# Mutating a nanobody against a YARHG domain

Target, a YARHG domain-containing protein from Hyphomicrobium (possibly a single domain of it): MPHPLLPLSLVVATALAVPTTASAGCHLVDCVENVYITPKDIQARSCEDLWILRNSIWNDAGYCFKTPRAIKAFGNHACQYTDQSAVPLNDYQRANARTILAVESAHNCVAN

Starting nanobody, the binder: EVQLQASGGGLVQAGGSLRLSCAASGSDVSLQNAAWYRQSPGKERELVAKSRGWLLKYADSVKGRFTISNDAAKNTVDLQMNSLKPEDTAVYYCNAIADFDDDDSGRSIDVWGQGTQVTVSS

Predicted starting complex, target first:
Amino acid sequence: MPHPLLPLSLVVATALAVPTTASAGCHLVDCVENVYITPKDIQARSCEDLWILRNSIWNDAGYCFKTPRAIKAFGNHACQYTDQSAVPLNDYQRANARTILAVESAHNCVAN
Amino acid sequence: EVQLQASGGGLVQAGGSLRLSCAASGSDVSLQNAAWYRQSPGKERELVAKSRGWLLKYADSVKGRFTISNDAAKNTVDLQMNSLKPEDTAVYYCNAIADFDDDDSGRSIDVWGQGTQVTVSS
């Protein structure tokens, strides 16, 4: 039953290199809704960059932010879900949000 | 007070290109986190492209054809639209988070521009 898509791995890296210019710029961290990212992909990013990346997942999925920091950074003008548990993240988005948060924690970033 | 002005619309044949520009009026304001939306009569406004910090996102219907960019020297946010289709016909609006340079509080507000009409004929 297992998905071979998992460690298609080395070929996947090659394939990602090919479409980067022609496809509308779906690059690794810009594809968090359809590609799993790893800590290595993002570990060099600043705390602010990581925070933006993680919250962009929620913003793209329509979450209505409640903290002033997120509202300032993303706005709420087109949001759809006020209950975070109701936001329809797919498996990629959910896993990637967890990965980014783990890297933020490893960097001792200030949450929120 | 801050106002955004979208410009660059017009009538173009299918397959053609247009470049939209969104400029802030008002001193001491820099544009950040800009977005372009579009709306056809009787339809809901839809996201076309947005910039959030270092991240760029596009609607699936425009990927590979449209490019959002920022010109800090002109304080504008632009949308390059290539390979236009009749389905791209709409009023295009820009939106941005405006940061007040002369405001010690670091206040930012969500601002909208008036739209610019894009019509793509077959």

The site is largely helical, with adjoining loops. Residues are numbered sequentially along each chain, not by an antibody scheme.

Initially, the binder's CDR2 loop sets Trp54 and Leu55 against target Leu53, and Arg52 against target Phe74. Binder Lys50 and Lys57 form salt bridges with target Asp60, and Lys57 also with Glu33. In CDR1, Asn33 hydrogen-bonds to the backbone of target Ala73, while CDR3 meets target Lys72.

All structures and outcomes here come from computational prediction of the interface, not from measurement. Each trial mutates the running best and is compared with it.

## Trial 1: p.Gly53Tyr

Q: What happens when this CDR2 glycine becomes tyrosine?

A: The mutation is predicted to strengthen binding greatly and is carried forward. Glycine makes no steady contact, whereas tyrosine packs against target Ile52 and Ala73 and hydrogen-bonds to the Ala73 backbone. Its ring plausibly fills unused space. Elsewhere, binder Arg52 gains contact with target Ser56, Asp99 with target Lys72, and Asp110 with target His77.

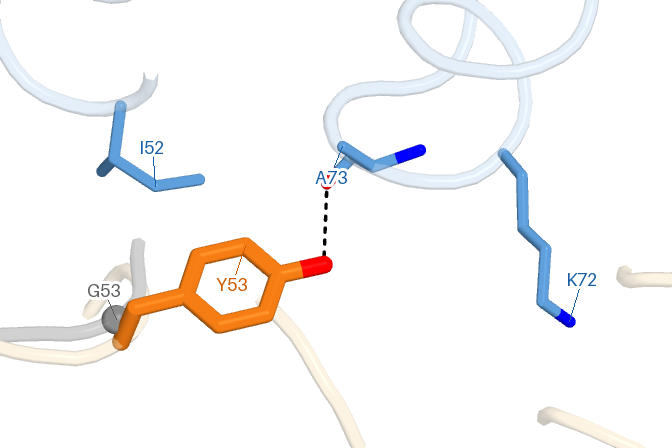
Binder p.Gly53Tyr beside target Ile52, Lys72 and Ala73, with the old residue gray, the new orange and the target blue. The close-ups each come from a single predicted structure, whose polar contacts are dashed; the description keeps to bonds found in a majority of the models.

## Trial 2: p.Arg52Pro

Q: How does proline fare at this CDR2 position?

A: It scores far below the running best and is dropped. Arginine touches target Ser56 and Phe74, hydrogen-bonds to Asn59 and pairs with Asp60. Proline lacks that reach and charge and restricts the backbone, which may explain why no reliable pose emerges.

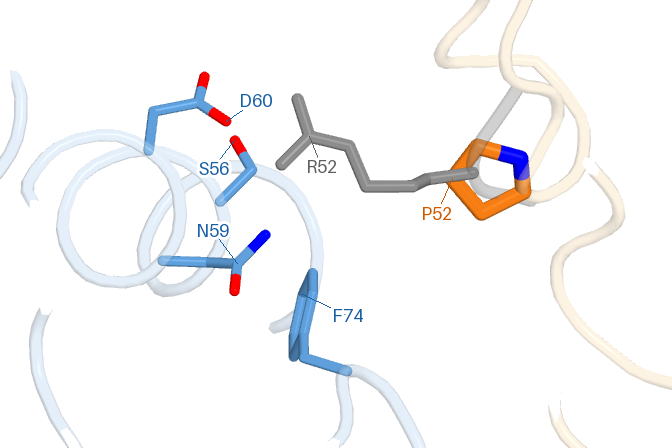
Binder p.Arg52Pro with target Ser56, Asn59, Asp60 and Phe74.

## Trial 3: p.Tyr53Val

Q: What does valine do in place of the CDR2 tyrosine?

A: It is expected to hurt badly, so tyrosine stays. The model cannot place this variant confidently. Valine is probably too short to span target Ile52 and Ala73, and it has no hydroxyl for hydrogen bonding.

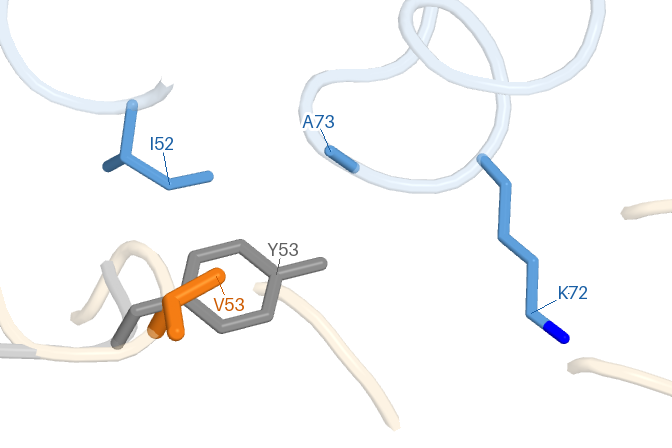
Binder p.Tyr53Val with target Ile52, Lys72 and Ala73.

## Trial 4: p.Asp99Gly, p.Gly106Val, p.Ser108Thr

Q: How do these CDR3 mutations fare together?

A: They are predicted to be helpful, and all are kept. Binder positions 106 and 108 previously only graze target Lys72. Now Val106 packs on target Pro68, Ile71 and Lys72, while Thr108 meets Ile71 and Gly75 and makes a backbone hydrogen bond with His77. Binder Asp101 takes over Asp99's salt bridge to target Lys72. Added nonpolar packing is a plausible cause, though no mutation is tested alone.

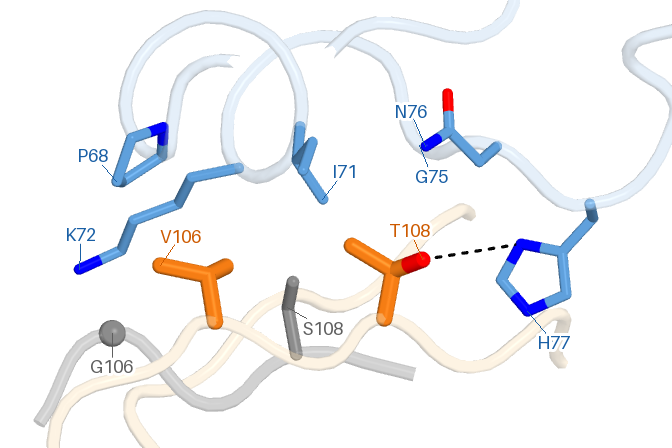
Binder p.Gly106Val and p.Ser108Thr with target Pro68, Ile71, Lys72 and His77.

## Trial 5: p.Asp28Ser

Q: What follows from removing this CDR1 charge?

A: The mutation is predicted to be harmless but offers no clear gain, and is not kept. Neither residue contacts the target steadily.

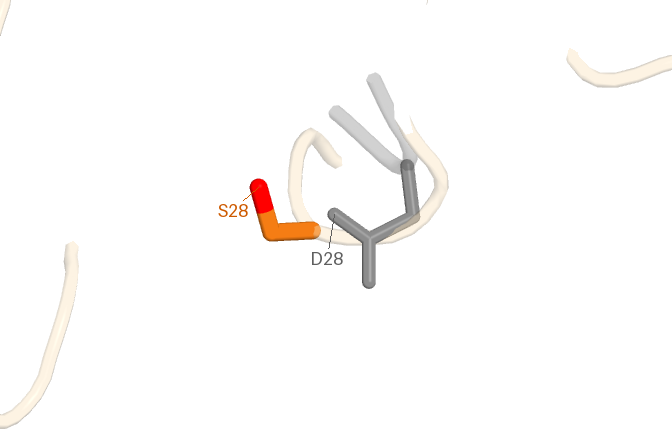
Binder p.Asp28Ser, with no target residue near enough to draw.

## Trial 6: p.Arg52Leu, p.Asp101Leu, p.Asp110Asn

Q: What if these charged residues in CDR2 and CDR3 become neutral?

A: The set is predicted to weaken binding sharply and is discarded. Its pose is uncertain. The leucines cannot reproduce the salt bridges to target Asp60 and Lys72, a likely cost, while the effect of changing Asp110, beside target His77, cannot be separated.

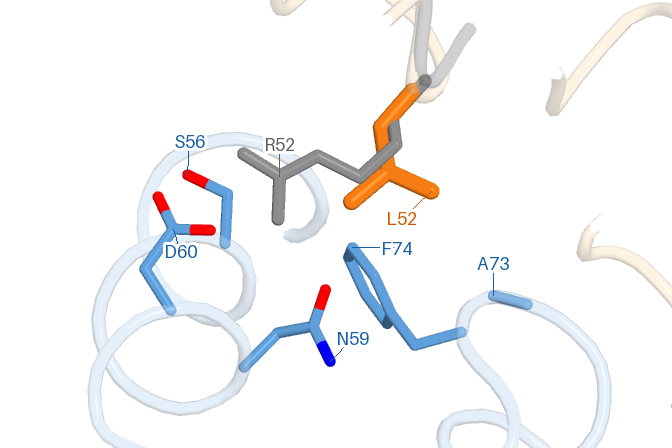
Binder p.Arg52Leu, overlaid on the earlier pose, with target Ser56, Asn59, Asp60 and Phe74.

## Trial 7: p.Tyr53Arg, p.Val106Gly, p.Thr108Ser

Q: What does a CDR2 arginine do alongside reversions in CDR3?

A: This variant scores below the running best and is set aside. Arginine keeps contact with target Ile52 and pairs with Glu48, but loses Ala73. Gly106 trades valine's packing for a backbone hydrogen bond to target Lys72. Ser108 hydrogen-bonds to target Ile71 and His77 but no longer packs on Ile71 or Gly75. Other contacts shift too, and binder Lys57 loses target Asp60. The new polar contacts apparently do not repay the losses.

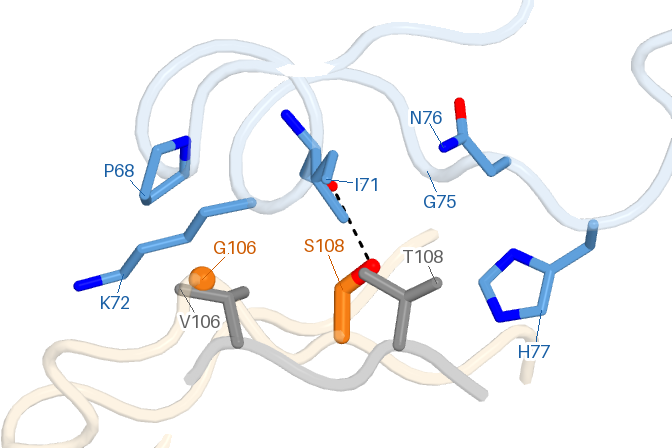
Binder p.Val106Gly and p.Thr108Ser with target Pro68, Ile71, Lys72 and His77.

## Trial 8: p.Ser30Thr, p.Asp110Asn

Q: What comes of these conservative changes in CDR1 and CDR3?

A: The pair is expected to help and joins the running best. Binder position 30 makes no steady contact either way, and Asn110 rests against target His77 as aspartate did. Binder Asp101 adds packing on target Lys72, but the contacts do not clearly explain the gain.

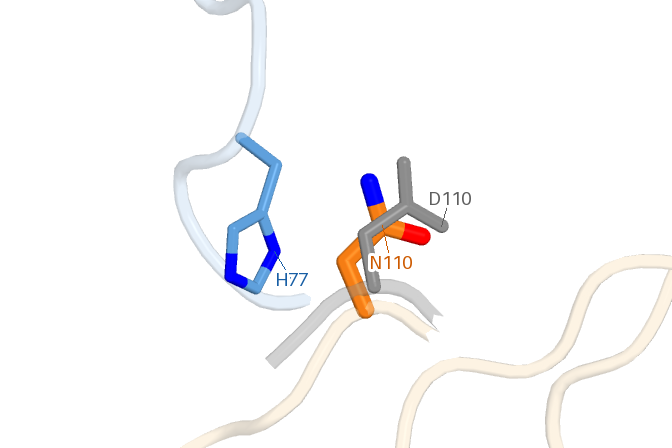
Binder p.Asp110Asn with target His77.

## Trial 9: p.Tyr53Val, p.Asp101Ser, p.Val106Thr

Q: How does valine in CDR2 combine with hydroxyl side chains in CDR3?

A: The combination is predicted to be very harmful and is rejected. In a different pose, Val53 lies against target Arg45, Asp49 and Ile52, without Ala73. Ser101 and Thr106 make no steady contact, so the salt bridge to target Lys72 and the packing around Pro68 disappear.

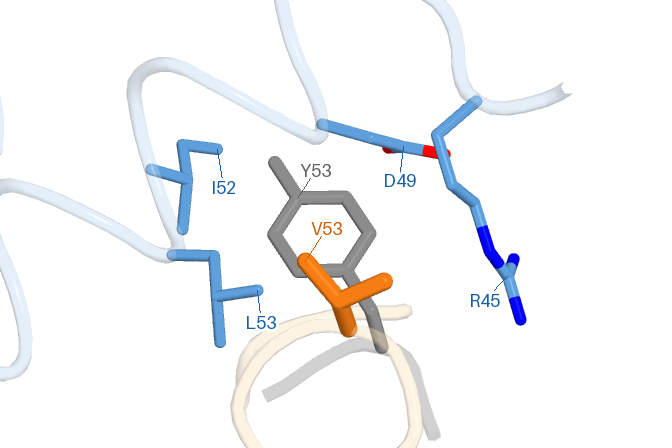
Binder p.Tyr53Val, with the old binder overlaid on the new pose, beside target Arg45, Asp49, Ile52 and Leu53.

## Trial 10: p.Asn33Lys, p.Asp101Gln

Q: What if CDR1 gains a charge while CDR3 loses one?

A: The result scores far below the running best, which stands. No dependable pose is found. Lysine may be too long to copy asparagine's hydrogen bond to the backbone of target Ala73, and glutamine cannot form a salt bridge with target Lys72.

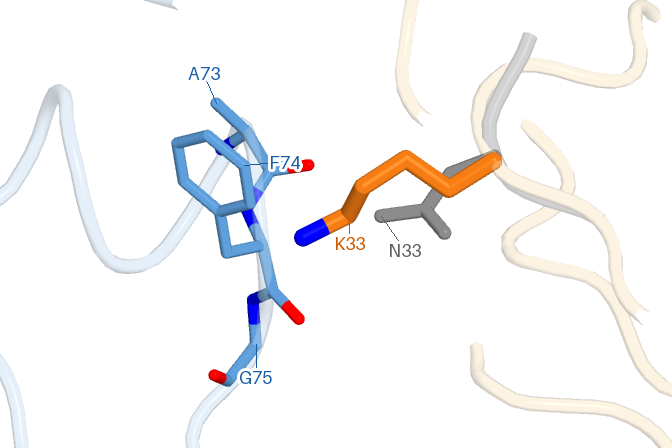
Binder p.Asn33Lys, overlaid on the earlier pose, with target Ala73, Phe74 and Gly75.

## Trial 11: p.Tyr53Leu, p.Asp101Glu

Q: How do leucine in CDR2 and a longer acid in CDR3 fare?

A: They are expected to hurt considerably and are not kept. The pose changes, with the leucine meeting target Arg45 and Asp49 instead of Ile52 and Ala73. Glu101 retains the charge but has no steady partner, perhaps because the whole binder has moved.

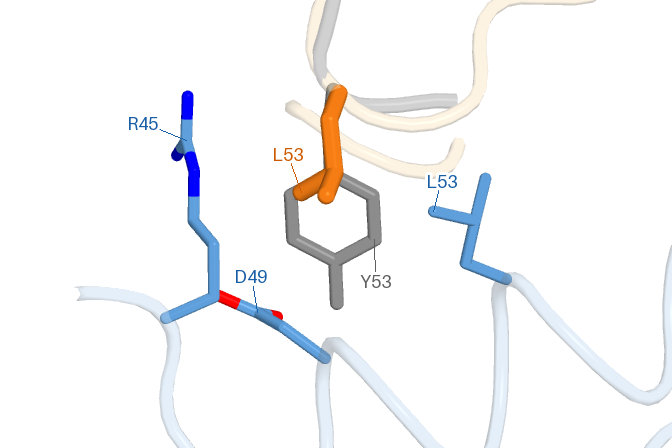
Binder p.Tyr53Leu, with the old binder overlaid on the new pose, beside target Arg45, Asp49 and Leu53.

## Trial 12: p.Leu55His

Q: What does histidine do at this CDR2 position?

A: It is predicted to weaken binding severely, so leucine remains. Leucine nestles against target Ile52 and Leu53, whereas the histidine variant has no trustworthy pose. A polar ring probably suits this hydrophobic patch poorly.

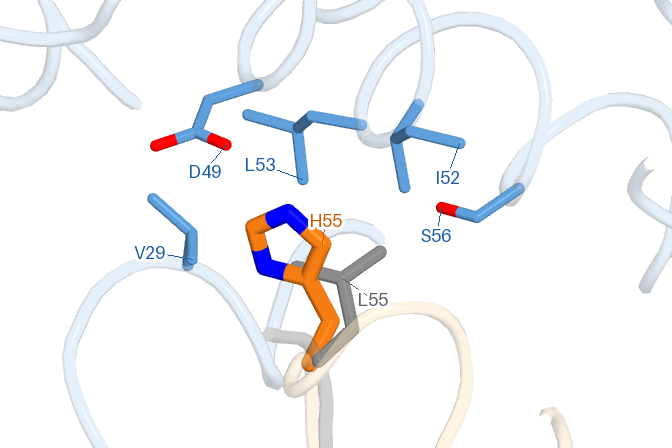
Binder p.Leu55His, overlaid on the earlier pose, with target Val29, Ile52 and Leu53.

## Trial 13: p.Tyr53Ile, p.Phe100Met

Q: What if aromatic rings in CDR2 and CDR3 are replaced?

A: The pair is predicted to be very harmful and is dropped. The model is unsure where the binder sits. Phe100 only brushes target Lys72, so losing tyrosine's hold on target Ile52 and Ala73 is the likelier cause, echoing the valine result.

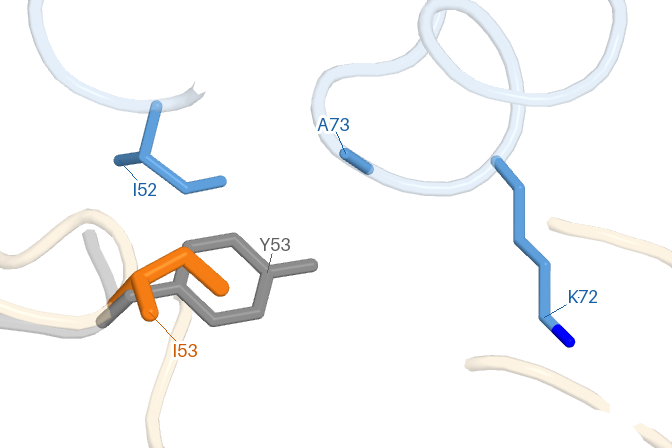
Binder p.Tyr53Ile, overlaid on the earlier pose, with target Ile52, Lys72 and Ala73.

## Trial 14: p.Gln32Asn

Q: What does shortening this CDR1 amide do?

A: It scores about level with the running best and is not adopted. Neither amide has a steady target contact, and a new contact between binder Ile97 and target His77 brings no evident benefit.

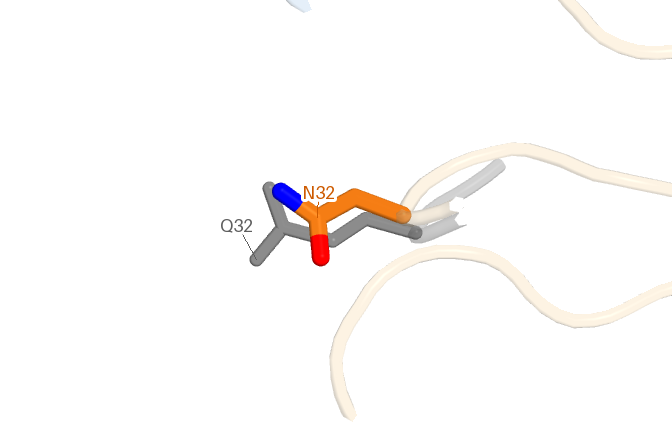
Binder p.Gln32Asn, with no target residue close enough to show.

## Trial 15: p.Arg52Ile, p.Asp101Ala, p.Asn110Tyr

Q: How do more hydrophobic residues fare at these CDR2 and CDR3 positions?

A: They are expected to hurt badly and are discarded. The isoleucine retains target Phe74 but loses Asn59 and Asp60, and Ala101 loses target Lys72. Tyr110 still meets target His77, while binder Thr108 slips off target Ile71. New contacts elsewhere with target Lys72 and His77 seem unable to replace the salt bridges.

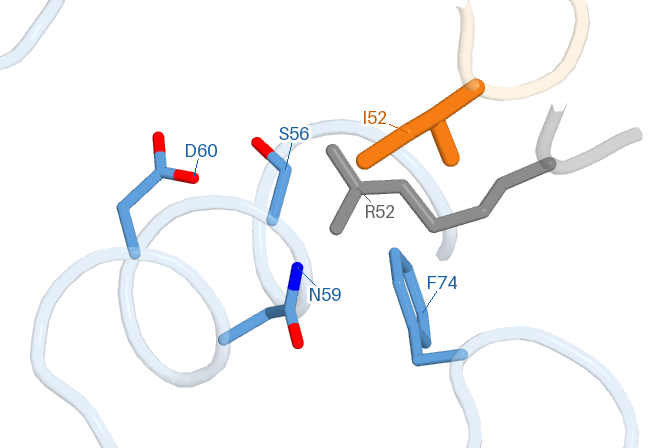
Binder p.Arg52Ile with target Ser56, Asn59, Asp60 and Phe74.

## Trial 16: p.Asn33Ile, p.Trp54Arg, p.Gly99Glu

Q: What follows from changing a residue in each CDR?

A: Binding is predicted to weaken greatly, and none is kept. No convincing pose emerges. Arginine is probably a poor substitute for tryptophan's broad ring, which covers target Val29, Arg45, Asp49, Ile52 and Leu53. Isoleucine also lacks asparagine's amide for bonding to target Ala73. Gly99 hardly reaches the target, and glutamate's effect there is unclear.

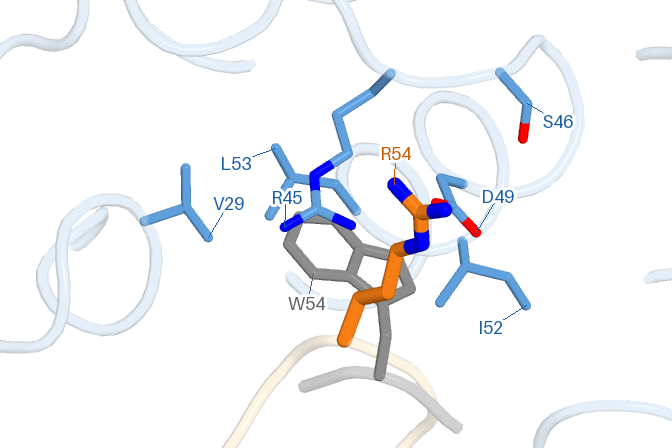
Binder p.Trp54Arg, overlaid on the earlier pose, with target Val29, Arg45, Asp49, Ile52 and Leu53.

## Trial 17: p.Lys57Tyr, p.Val106Met

Q: What do tyrosine in CDR2 and methionine in CDR3 do here?

A: They score far below the running best and are rejected. The variant cannot be positioned reliably. Tyrosine cannot replace lysine's salt bridges to target Glu33 and Asp60, and methionine may fit less neatly than valine against target Pro68, Ile71 and Lys72.

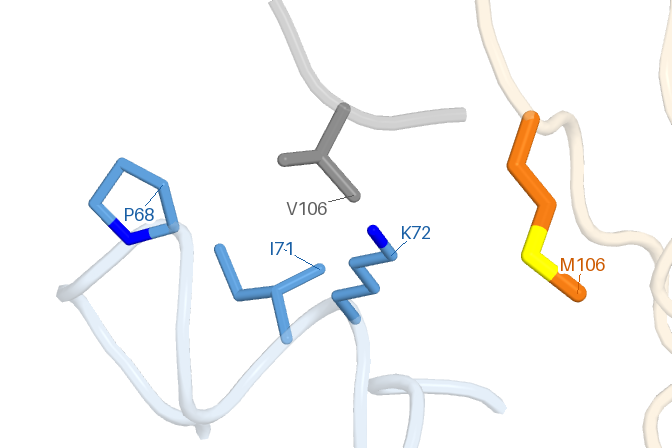
Binder p.Val106Met, overlaid on the earlier pose, with target Pro68, Ile71 and Lys72.

## Trial 18: p.Leu56Gly, p.Phe100Asn, p.Ile109Leu

Q: How does this set of CDR2 and CDR3 mutations fare?

A: It is predicted to be very harmful and is dropped. Before and after, these positions only skim target Asp30, Lys72 and His77, respectively. Binder Thr108 loses target Ile71, while binder Ile97 gains target His77. These contacts hardly explain so large a fall, though altered loop shape might.

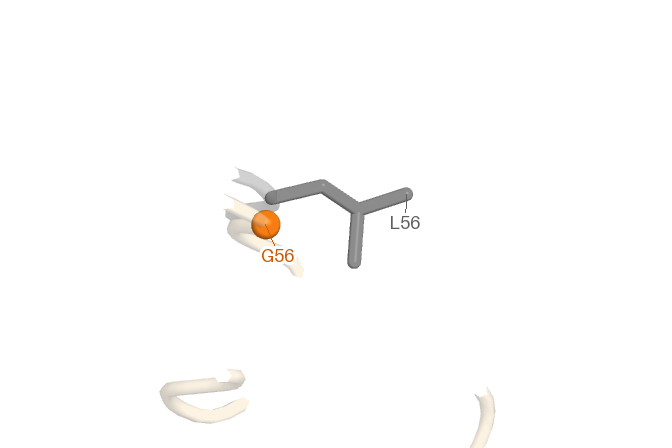
Binder p.Leu56Gly, with no target residue within drawing range.

## The final design

The overall best comes from trial 8 and carries p.Ser30Thr, p.Gly53Tyr, p.Asp99Gly, p.Gly106Val, p.Ser108Thr and p.Asp110Asn. It scores far above the start, with a confidently predicted interface.

Final sequence: EVQLQASGGGLVQAGGSLRLSCAASGSDVTLQNAAWYRQSPGKERELVAKSRYWLLKYADSVKGRFTISNDAAKNTVDLQMNSLKPEDTAVYYCNAIAGFDDDDSVRTINVWGQGTQVTVSS

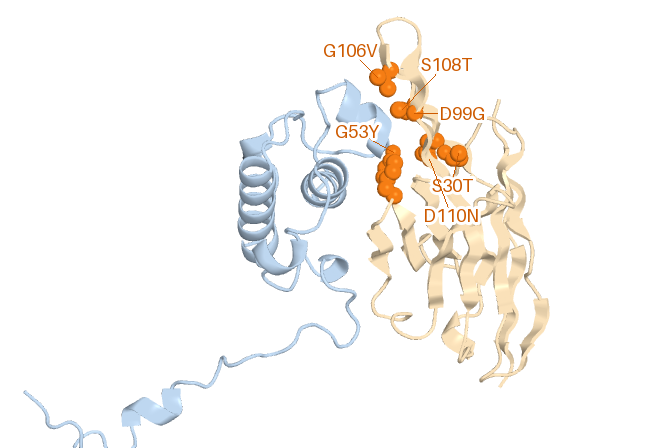
The final complex, with the target pale blue, the binder pale orange and side chains differing from the start as orange spheres.

## What this target wants

The predictions favor large aromatic and hydrophobic residues in CDR2: Tyr53 spanning target Ile52 and Ala73, with Trp54 and Leu55 covering target Ile52 and Leu53. They also favor complementary charges, with binder Lys50, Arg52 and Lys57 facing target Asp60, and binder Asp101 facing target Lys72.

Binder Asn33 supplies an amide for the backbone of target Ala73. In CDR3, compact, branched Val106 and Thr108 suit the surface around target Ile71, with Asn110 beside target His77, although their support comes from combined mutations.

The predictions argue against aliphatic residues at binder position 53, histidine at 55 and proline at 52, and less directly against removing the salt bridges. The changes tried at binder positions 28 and 32 matter little, but sparse target contact does not guarantee that a residue can be freely replaced.